# Designing a minibinder against LytR

The binder covers a patch of the sensory transduction protein LytR, from Eubacteriales, made mostly of loops and short stretches of helix. This surface mixes nonpolar side chains with acidic ones and exposed backbone.

Target sequence: MRKLAVQINNNYAFINPQNIILITRKDRKSVIYSVSKTYSVNESLGRLEQLLDNVSFFRCHKGYIVNVEMVAEFTPYGNKTYLVTLMNTNETALITIDKAKEFRQKYCLE

Starting binder, 79 residues: MTREERAEARYEELWKEYLGKVLEMIEEGYSSAEVRRMAFRFYTALNQDDVFTDKEKEEKFTEFYEEVKKEYKEWKKAQ

Structure prediction before any mutation:
């Protein structure tokens, strides 16, 4: 599997996408939570979405990309959103009602 | 054998292996999320094998995942 090349400040890192759990925005950086390490990278979520395959990764919210394999549960959260719980981390994401419908159509077995 | 013939042979091998694992998990009562995770290991295996083009990886996974959905639905009806 091709490594994801990202820029951390003035340096580059190569990340195995299989280890990525979720990606979010924080302090004008994209934060990549992986199984062993957290990366704060210069690339936007939109750019990272383009670089990642769209089978394994899903832009569930303007502020989040999740690894589909790691998605455990959607629970109600505020108005017209769900909290996304993920395997192997305490970090959570958000998913809009419309994106949740899309996710269920593509990936739910039930 | 051509690349395409090798890819088809590899696909059939992976299909048998991973569908077998998926069906065992369904019968044992694993959650739908756990079954989905096992099904995605099929996609990981496709990505690790250089014989497949990127287009083939997506198409073959789509075919596989539709079969997993079908099997899960059939099992659920039988409960």
């Amino acid at each position: 599997m091709r490594k994801l090349a990202v820029q951390i400040n003035n340096n580059y890192a190569f990340i195995n996408p299989q280890n990525i759990i979720l990606i979010t925005r924080k302090d004008r950086k994209s934060v990549i939570y992986s199984v062993s390490k957290t990366y704060s990278v210069n690339e936007s979520l939109g750019r990272l979405e383009q670089l990642l395959d769209n089978v394994s990764f899903f832009r569930c919210h303007k502020g989040y990309i999740v690894n589909v394999e790691m998605v455990a549960e959607f629970t109600p959260y505020g108005n017209k959103t769900y909290l996304v719980t993920l395997m192997n981390t305490n970090e959570t994401a958000l998913i809009t009602i419309d994106k949740a419908k899309e996710f269920r159509q593509k990936y739910c077995l039930e | 054998m051509t690349r395409e013939e090798r890819a088809e042979a590899r696909y059939e091998e992976l299909w048998k292996e991973y569908l077998g694992k998926v069906l065992e998990m369904i019968e044992e009562g694993y959650s739908s999320a756990e079954v989905r995770r096992m099904a995605f290991r099929f996609y990981t295996a496709l990505n690790q094998d250089d014989v497949f083009t990127d287009k083939e990886k997506e198409e073959k996974f789509t075919e596989f995942y539709e079969e997993v959905k079908k099997e899960y639905k059939e099992w659920k009806k039988a409960q």

The binder's helix 2 lies across target V55, V68 and E69, while helix 3 meets V55 and the end of the target chain, Q105 to E110. All structures and binding effects here are a computer model's presumably sensible guesses, and none has been measured. Each step mutates the best design so far and is compared with it.

## Step 1

What is the verdict on R to K at position 36 with E to D at position 58: help, hindrance or neither?

Prediction: A hindrance. Binder R36 hydrogen-bonds to the backbone of target V68 and V71, whereas lysine only brushes them, probably for want of arginine's forked set of donors. Binder R37 also loses its salt bridge to target E69. Position 58 makes little contact either way, though its share is not isolated.

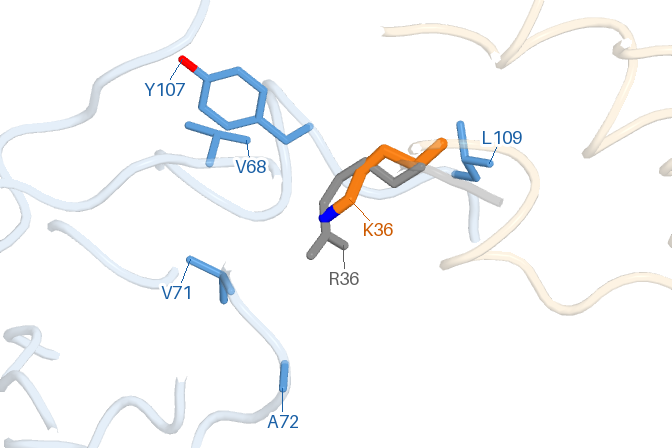
R to K at position 36 near target V68 and V71, with the old side chain gray, the new one orange and target residues blue. Throughout, dashed lines are the polar contacts of just the one model drawn; only those that persist from model to model count as bonds in the text.

## Step 2

Is this binder improved by R to P at position 36 with D to N at position 54?

Prediction: It appears not; binding worsens greatly. No reliable complex emerges. Proline removes R36's backbone bonds and may distort helix 2, while neutral asparagine cannot keep D54's salt bridge to target R2.

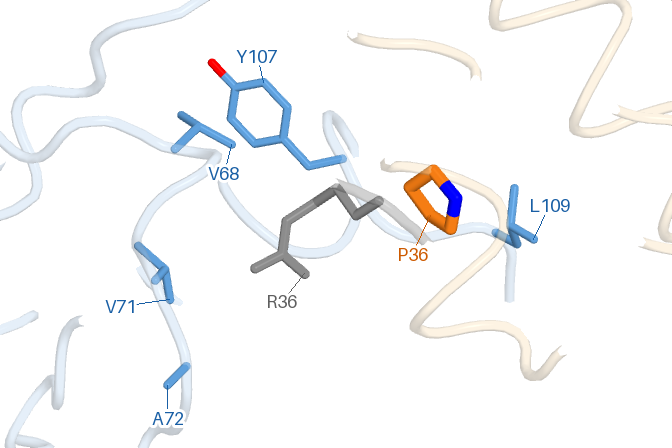
R to P at position 36, with target V68, V71 and Y107.

## Step 3

Is the variant with K to W at position 69 going to bind worse?

Prediction: Yes, far worse. Binder K69, on helix 3, hydrogen-bonds to the backbone of target Q105 and K106. With tryptophan, the binder cannot be placed with confidence. A bulky ring presumably fits poorly where a slender, positive side chain reaches the end of a target helix.

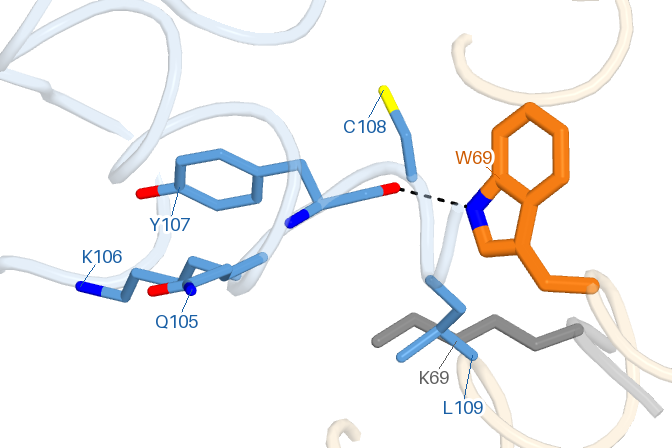
K to W at position 69, with target Q105 through L109.

## Step 4

Do A to Y at position 33 and K to G at position 69 help, hinder or do neither?

Prediction: They hinder. Tyrosine rests against target M87, which alanine only grazes, but glycine gives up K69's backbone bonds and may loosen helix 3. Binder N47 and D54 also lose their contacts with target M1 and R2.

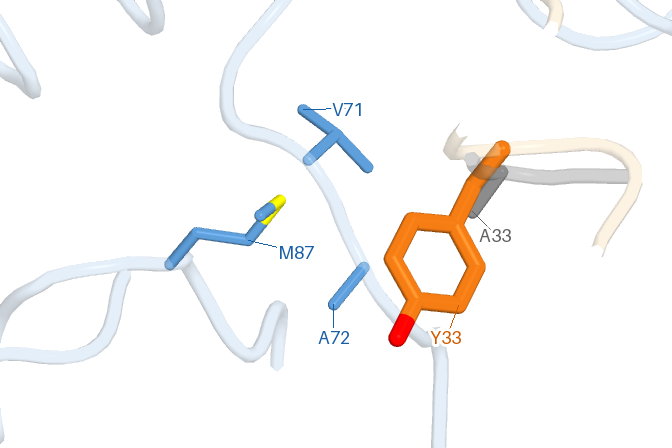
A to Y at position 33, with target V71, A72 and M87.

## Step 5

Does the binder improve with D to E at position 54 and Y to P at position 65?

Prediction: Apparently not; binding is much weaker. Binder Y65 lies against target Y107 and L109 and hydrogen-bonds to the Y107 backbone. The variant has no dependable bound position. Losing the ring and kinking helix 3 seems a likelier cause than lengthening the acid that pairs with target R2.

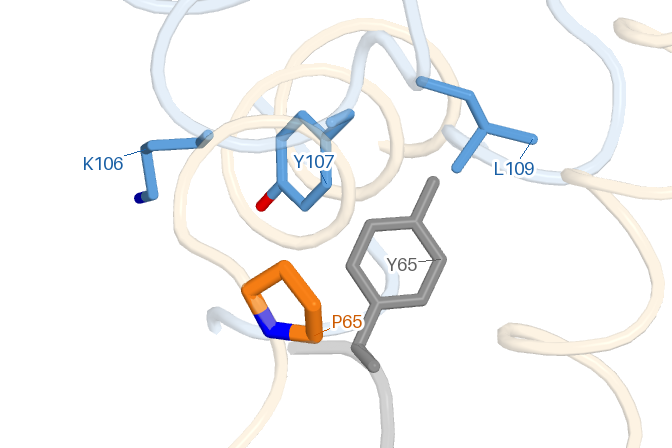
Y to P at position 65, laid onto the earlier design's pose, with target Y107 and L109.

## Step 6

Will A to Q at position 33 with Q to F at position 48 make binding worse?

Prediction: No, it stays about equal. Q33 gains a hydrogen bond to the backbone of target V71 and contact with M87, while F48 settles against target M1. These extra helix 2 contacts bring no clear benefit, and neither mutation is kept.

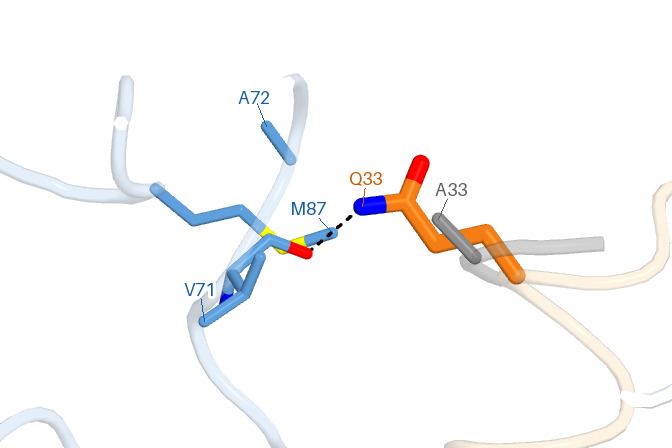
A to Q at position 33, with target V71, A72 and M87.

## Step 7

Is N to Q at position 47 a help, a hindrance or neither?

Prediction: Neither, really. Both amides lean on target M1, so the added length seems to matter little. The starting design remains the best so far.

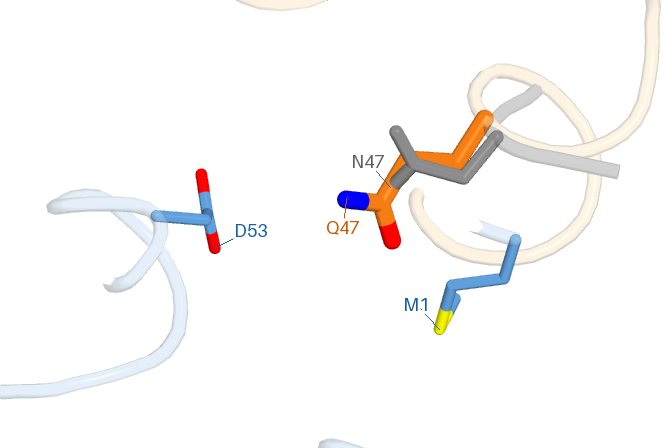
N to Q at position 47, with target M1 and D53.

## Step 8

Is this binder improved by A to R at position 33 with F to Y at position 40?

Prediction: It appears not; binding falls sharply. Binder F40 nestles among target V55, V68, E69 and Y107. Tyrosine's hydroxyl may be hard to bury there, or arginine may be awkward beside target V71 and M87. No trustworthy complex is available to tell these apart.

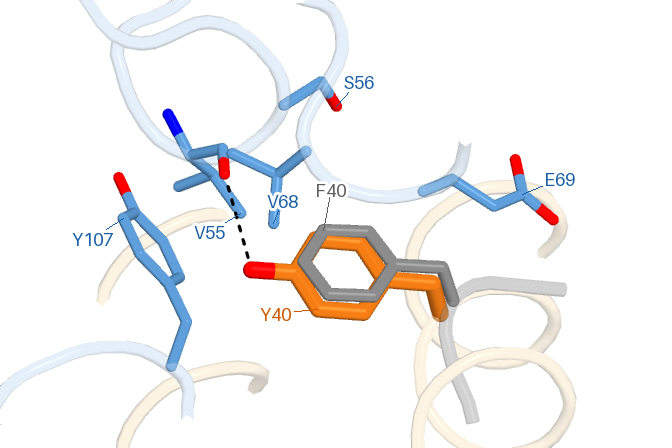
F to Y at position 40, with target V55, V68, E69 and Y107.

## Step 9

Is the variant with R to Y at position 36 and Y to K at position 65 going to bind worse?

Prediction: Yes, much worse. The original side chains bond to the target backbone at V68, V71 and Y107, and Y65 also covers target L109. Replacing both plausibly unfastens two helices at once, and no convincing binding arrangement remains.

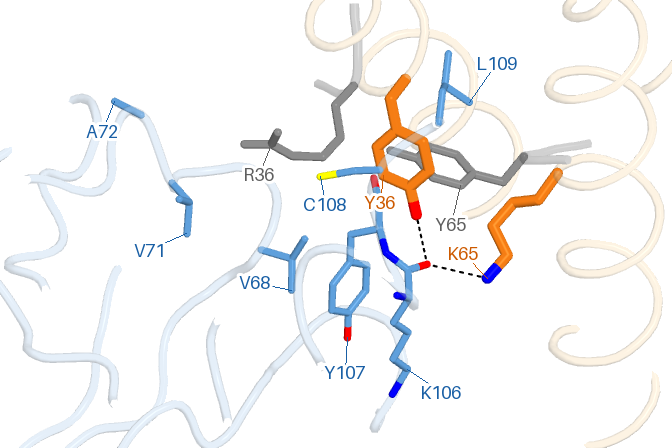
R to Y at position 36 and Y to K at position 65, with target V68, V71, Y107 and L109.

## Step 10

What about Q to L at position 48 with Y to F at position 72: help, hindrance or neither?

Prediction: Neither, really. Position 48 trades a faint touch on target Q18 for one on M1. F72 lies against target L109 and E110 as tyrosine does, suggesting that the ring matters more than its hydroxyl. The pair is not carried forward.

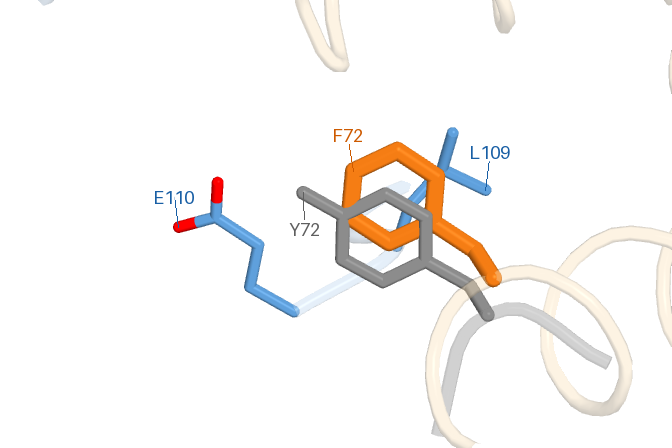
Y to F at position 72, with target L109 and E110.

## Step 11

Do Y to F at position 65 and K to D at position 69 improve the binder?

Prediction: It appears not; binding worsens. F65 keeps the ring contacts but loses the bond to target Y107. D69 abandons the backbone of target Q105 and K106 for L109 and E110, and binder D54 loses its salt bridge. New contacts from binder Y43 to target D53, and from binder K73 and K76 to target E110, apparently do not compensate.

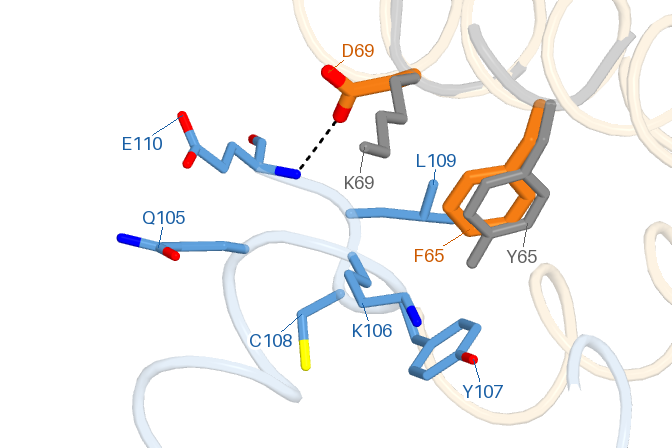
Y to F at position 65 and K to D at position 69, with target Q105 through E110.

## Step 12

Will R to D at position 36 with F to S at position 40 weaken binding?

Prediction: Yes, greatly. The binder finds no reliable placement. Aspartate cannot donate arginine's hydrogen bonds to target V68 and V71, and small, polar serine would probably leave F40's largely nonpolar site unfilled.

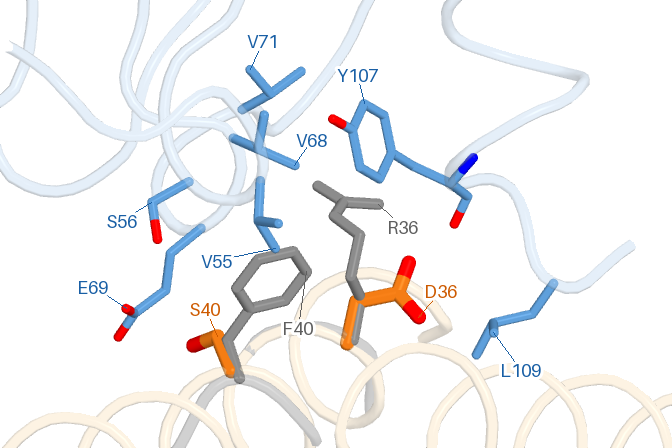
R to D at position 36 and F to S at position 40, laid onto the earlier design's pose, with target V55, V68, V71 and Y107.

## Step 13

Is F to E at position 40 a help, a hindrance or neither?

Prediction: A large hindrance. This mutation alone leaves the bound position uncertain. Glutamate would put a negative charge among target V55, V68 and Y107 and beside acidic E69, probably a costly substitute for a nonpolar ring.

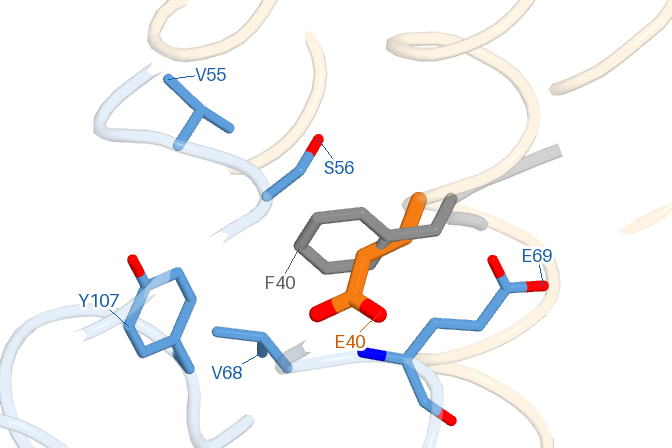
F to E at position 40, with target V55, V68, E69 and Y107.

## Step 14

Is this binder improved by F to W at position 40?

Prediction: It appears not; binding weakens. Tryptophan keeps phenylalanine's partners and adds target S56, but binder R36 loses its bond to the backbone of target V68. The larger ring may nudge helix 2 out of its close fit.

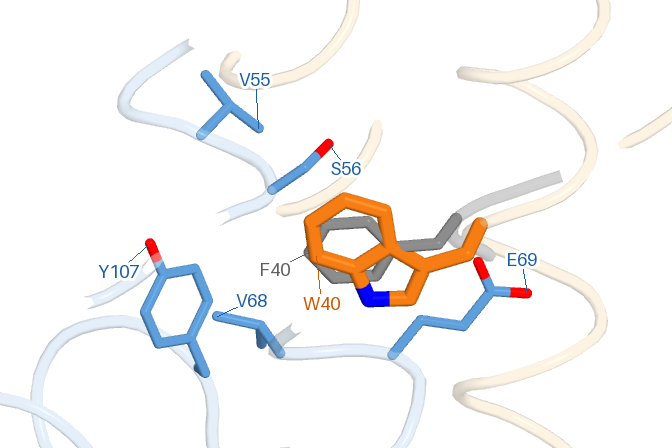
F to W at position 40, with target V55, S56, V68, E69 and Y107.

## Step 15

Is the variant with T to H at position 44 going to bind worse?

Prediction: No, better. Threonine, one helical turn from binder F40, scarcely reaches target Q18. Histidine rests against it and hydrogen-bonds to both Q18 and target E69, presumably because its ring carries two polar nitrogens farther out. The gain comes despite binder R37 and D54 losing their salt bridges to target E69 and R2. H44 is carried forward.

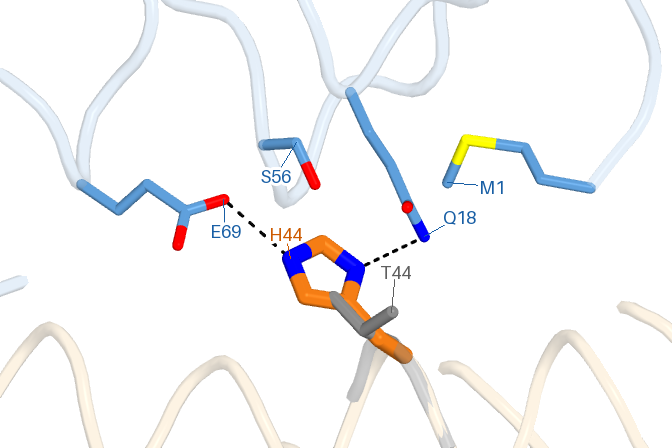
T to H at position 44, with target Q18 and E69.

## Step 16

What is the verdict on E to K at position 58 with K to R at position 73: help, hindrance or neither?

Prediction: A help. Both original helix 3 residues only skim the target. K58 now hydrogen-bonds to target N54 and lies along V55, while R73 bonds to the backbone of target C108, L109 and E110. Binder V68 also gains contact with target L109. Long, positive donors seem to suit these loops and their nearby acids, though neither mutation can be credited alone. Both are kept.

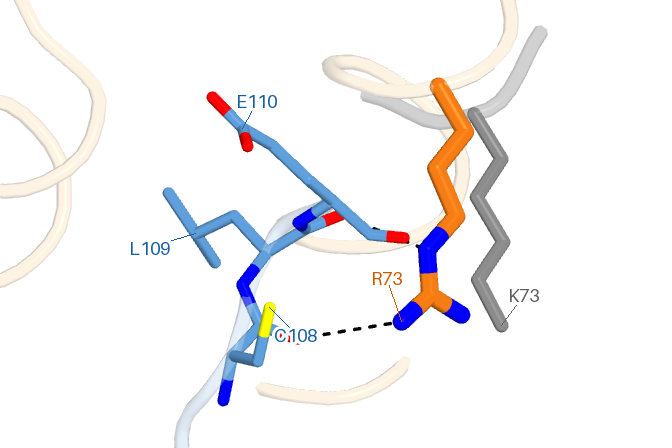
K to R at position 73, with target C108, L109 and E110.

## Step 17

Is this binder improved by E to K at position 24 with A to V at position 33?

Prediction: It appears so. The mutated residues' own contacts do not explain why: position 24, on helix 1, has no lasting target partner, and valine, like alanine, only grazes target V71 and M87. Neighbouring binder S32 gains packing and a hydrogen bond with target E110, while binder R73 loses its bond there and K69 its contact with target L109. Both mutations join the best design so far.

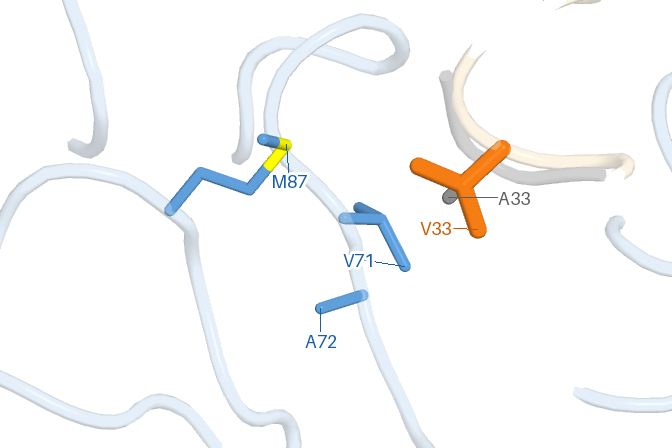
A to V at position 33, with target V71, A72 and M87.

## Step 18

Will R to K at position 37 with Y to R at position 43 make binding worse?

Prediction: Yes, worse. K37 still meets target E69 but leaves M87. R43 keeps contact with target V55 and exchanges tyrosine's hydrogen bond to target D53 for a salt bridge. Binder H44 loses its bond to target Q18, and binder K58 lets go of target N54 and V55. These losses seem to outweigh new contacts from binder V33 and N47 to target M87 and D53.

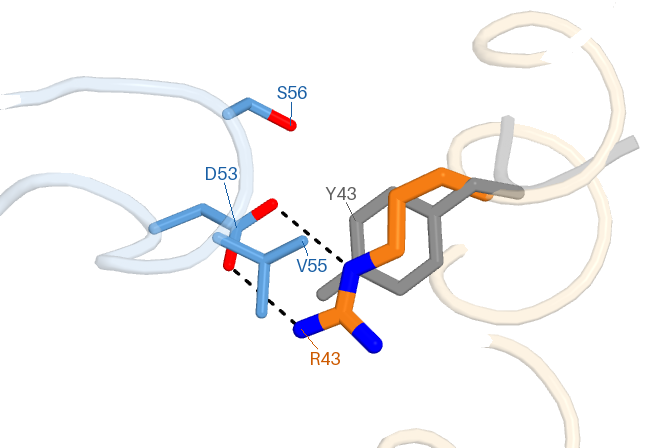
Y to R at position 43, with target D53, V55 and S56.

## Step 19

Do F to E at position 40 and Y to M at position 72 help, hinder or do neither?

Prediction: They hinder severely. No credible complex is found. Methionine removes the ring lying on target L109 and E110, but step 13 suggests that glutamate in F40's nonpolar site is enough to explain the result.

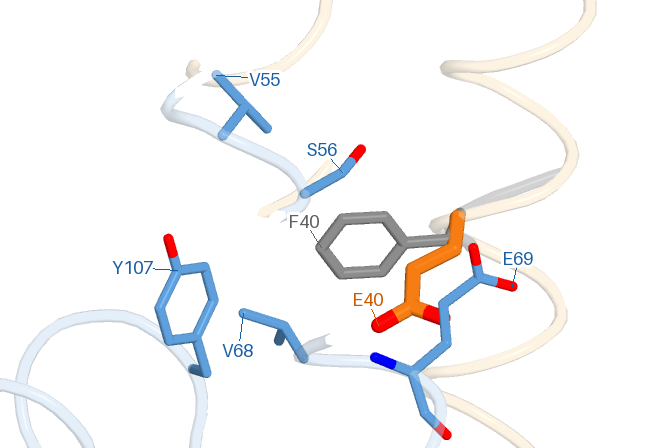
F to E at position 40, laid onto the earlier design's pose, with target V55, V68, E69 and Y107.

## What does this target want from a binder?

The best design overall comes from step 17 and is predicted to bind far better than the start. It carries E to K at position 24, A to V at position 33, T to H at position 44, E to K at position 58 and K to R at position 73.

Final sequence: MTREERAEARYEELWKEYLGKVLKMIEEGYSSVEVRRMAFRFYHALNQDDVFTDKEKKEKFTEFYEEVKKEYREWKKAQ

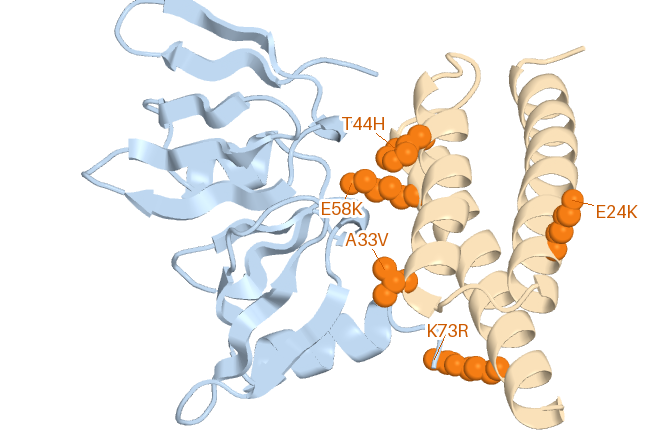
The final complex, with the target pale blue, the binder pale orange and side chains that differ from the start as orange spheres.

The predictions favor nonpolar cover for two spots. Binder F40, Y43 and F61 surround target V55, while binder V35, Y65, V68 and Y72 surround target L109. Position 40 does best with phenylalanine, whereas position 72 appears to accept either tyrosine or phenylalanine.

Around these spots, they favor hydrogen-bond donors long enough to reach exposed target backbone: binder R36, Y65, K69 and R73. Histidine at position 44, linking target Q18 and E69, is the one predicted gain traced to a single mutation. K58 with R73, and K24 with V33, are supported only as pairs.

The predictions argue against an acid or a larger ring at position 40, tryptophan at position 69 and, from paired mutations, proline in the contacting helices. Every variant that replaces binder R36, F40, Y65 or K69 is predicted to bind worse, even when it gains contacts elsewhere, so the favored approach is to preserve those side chains and extend polar contacts around them.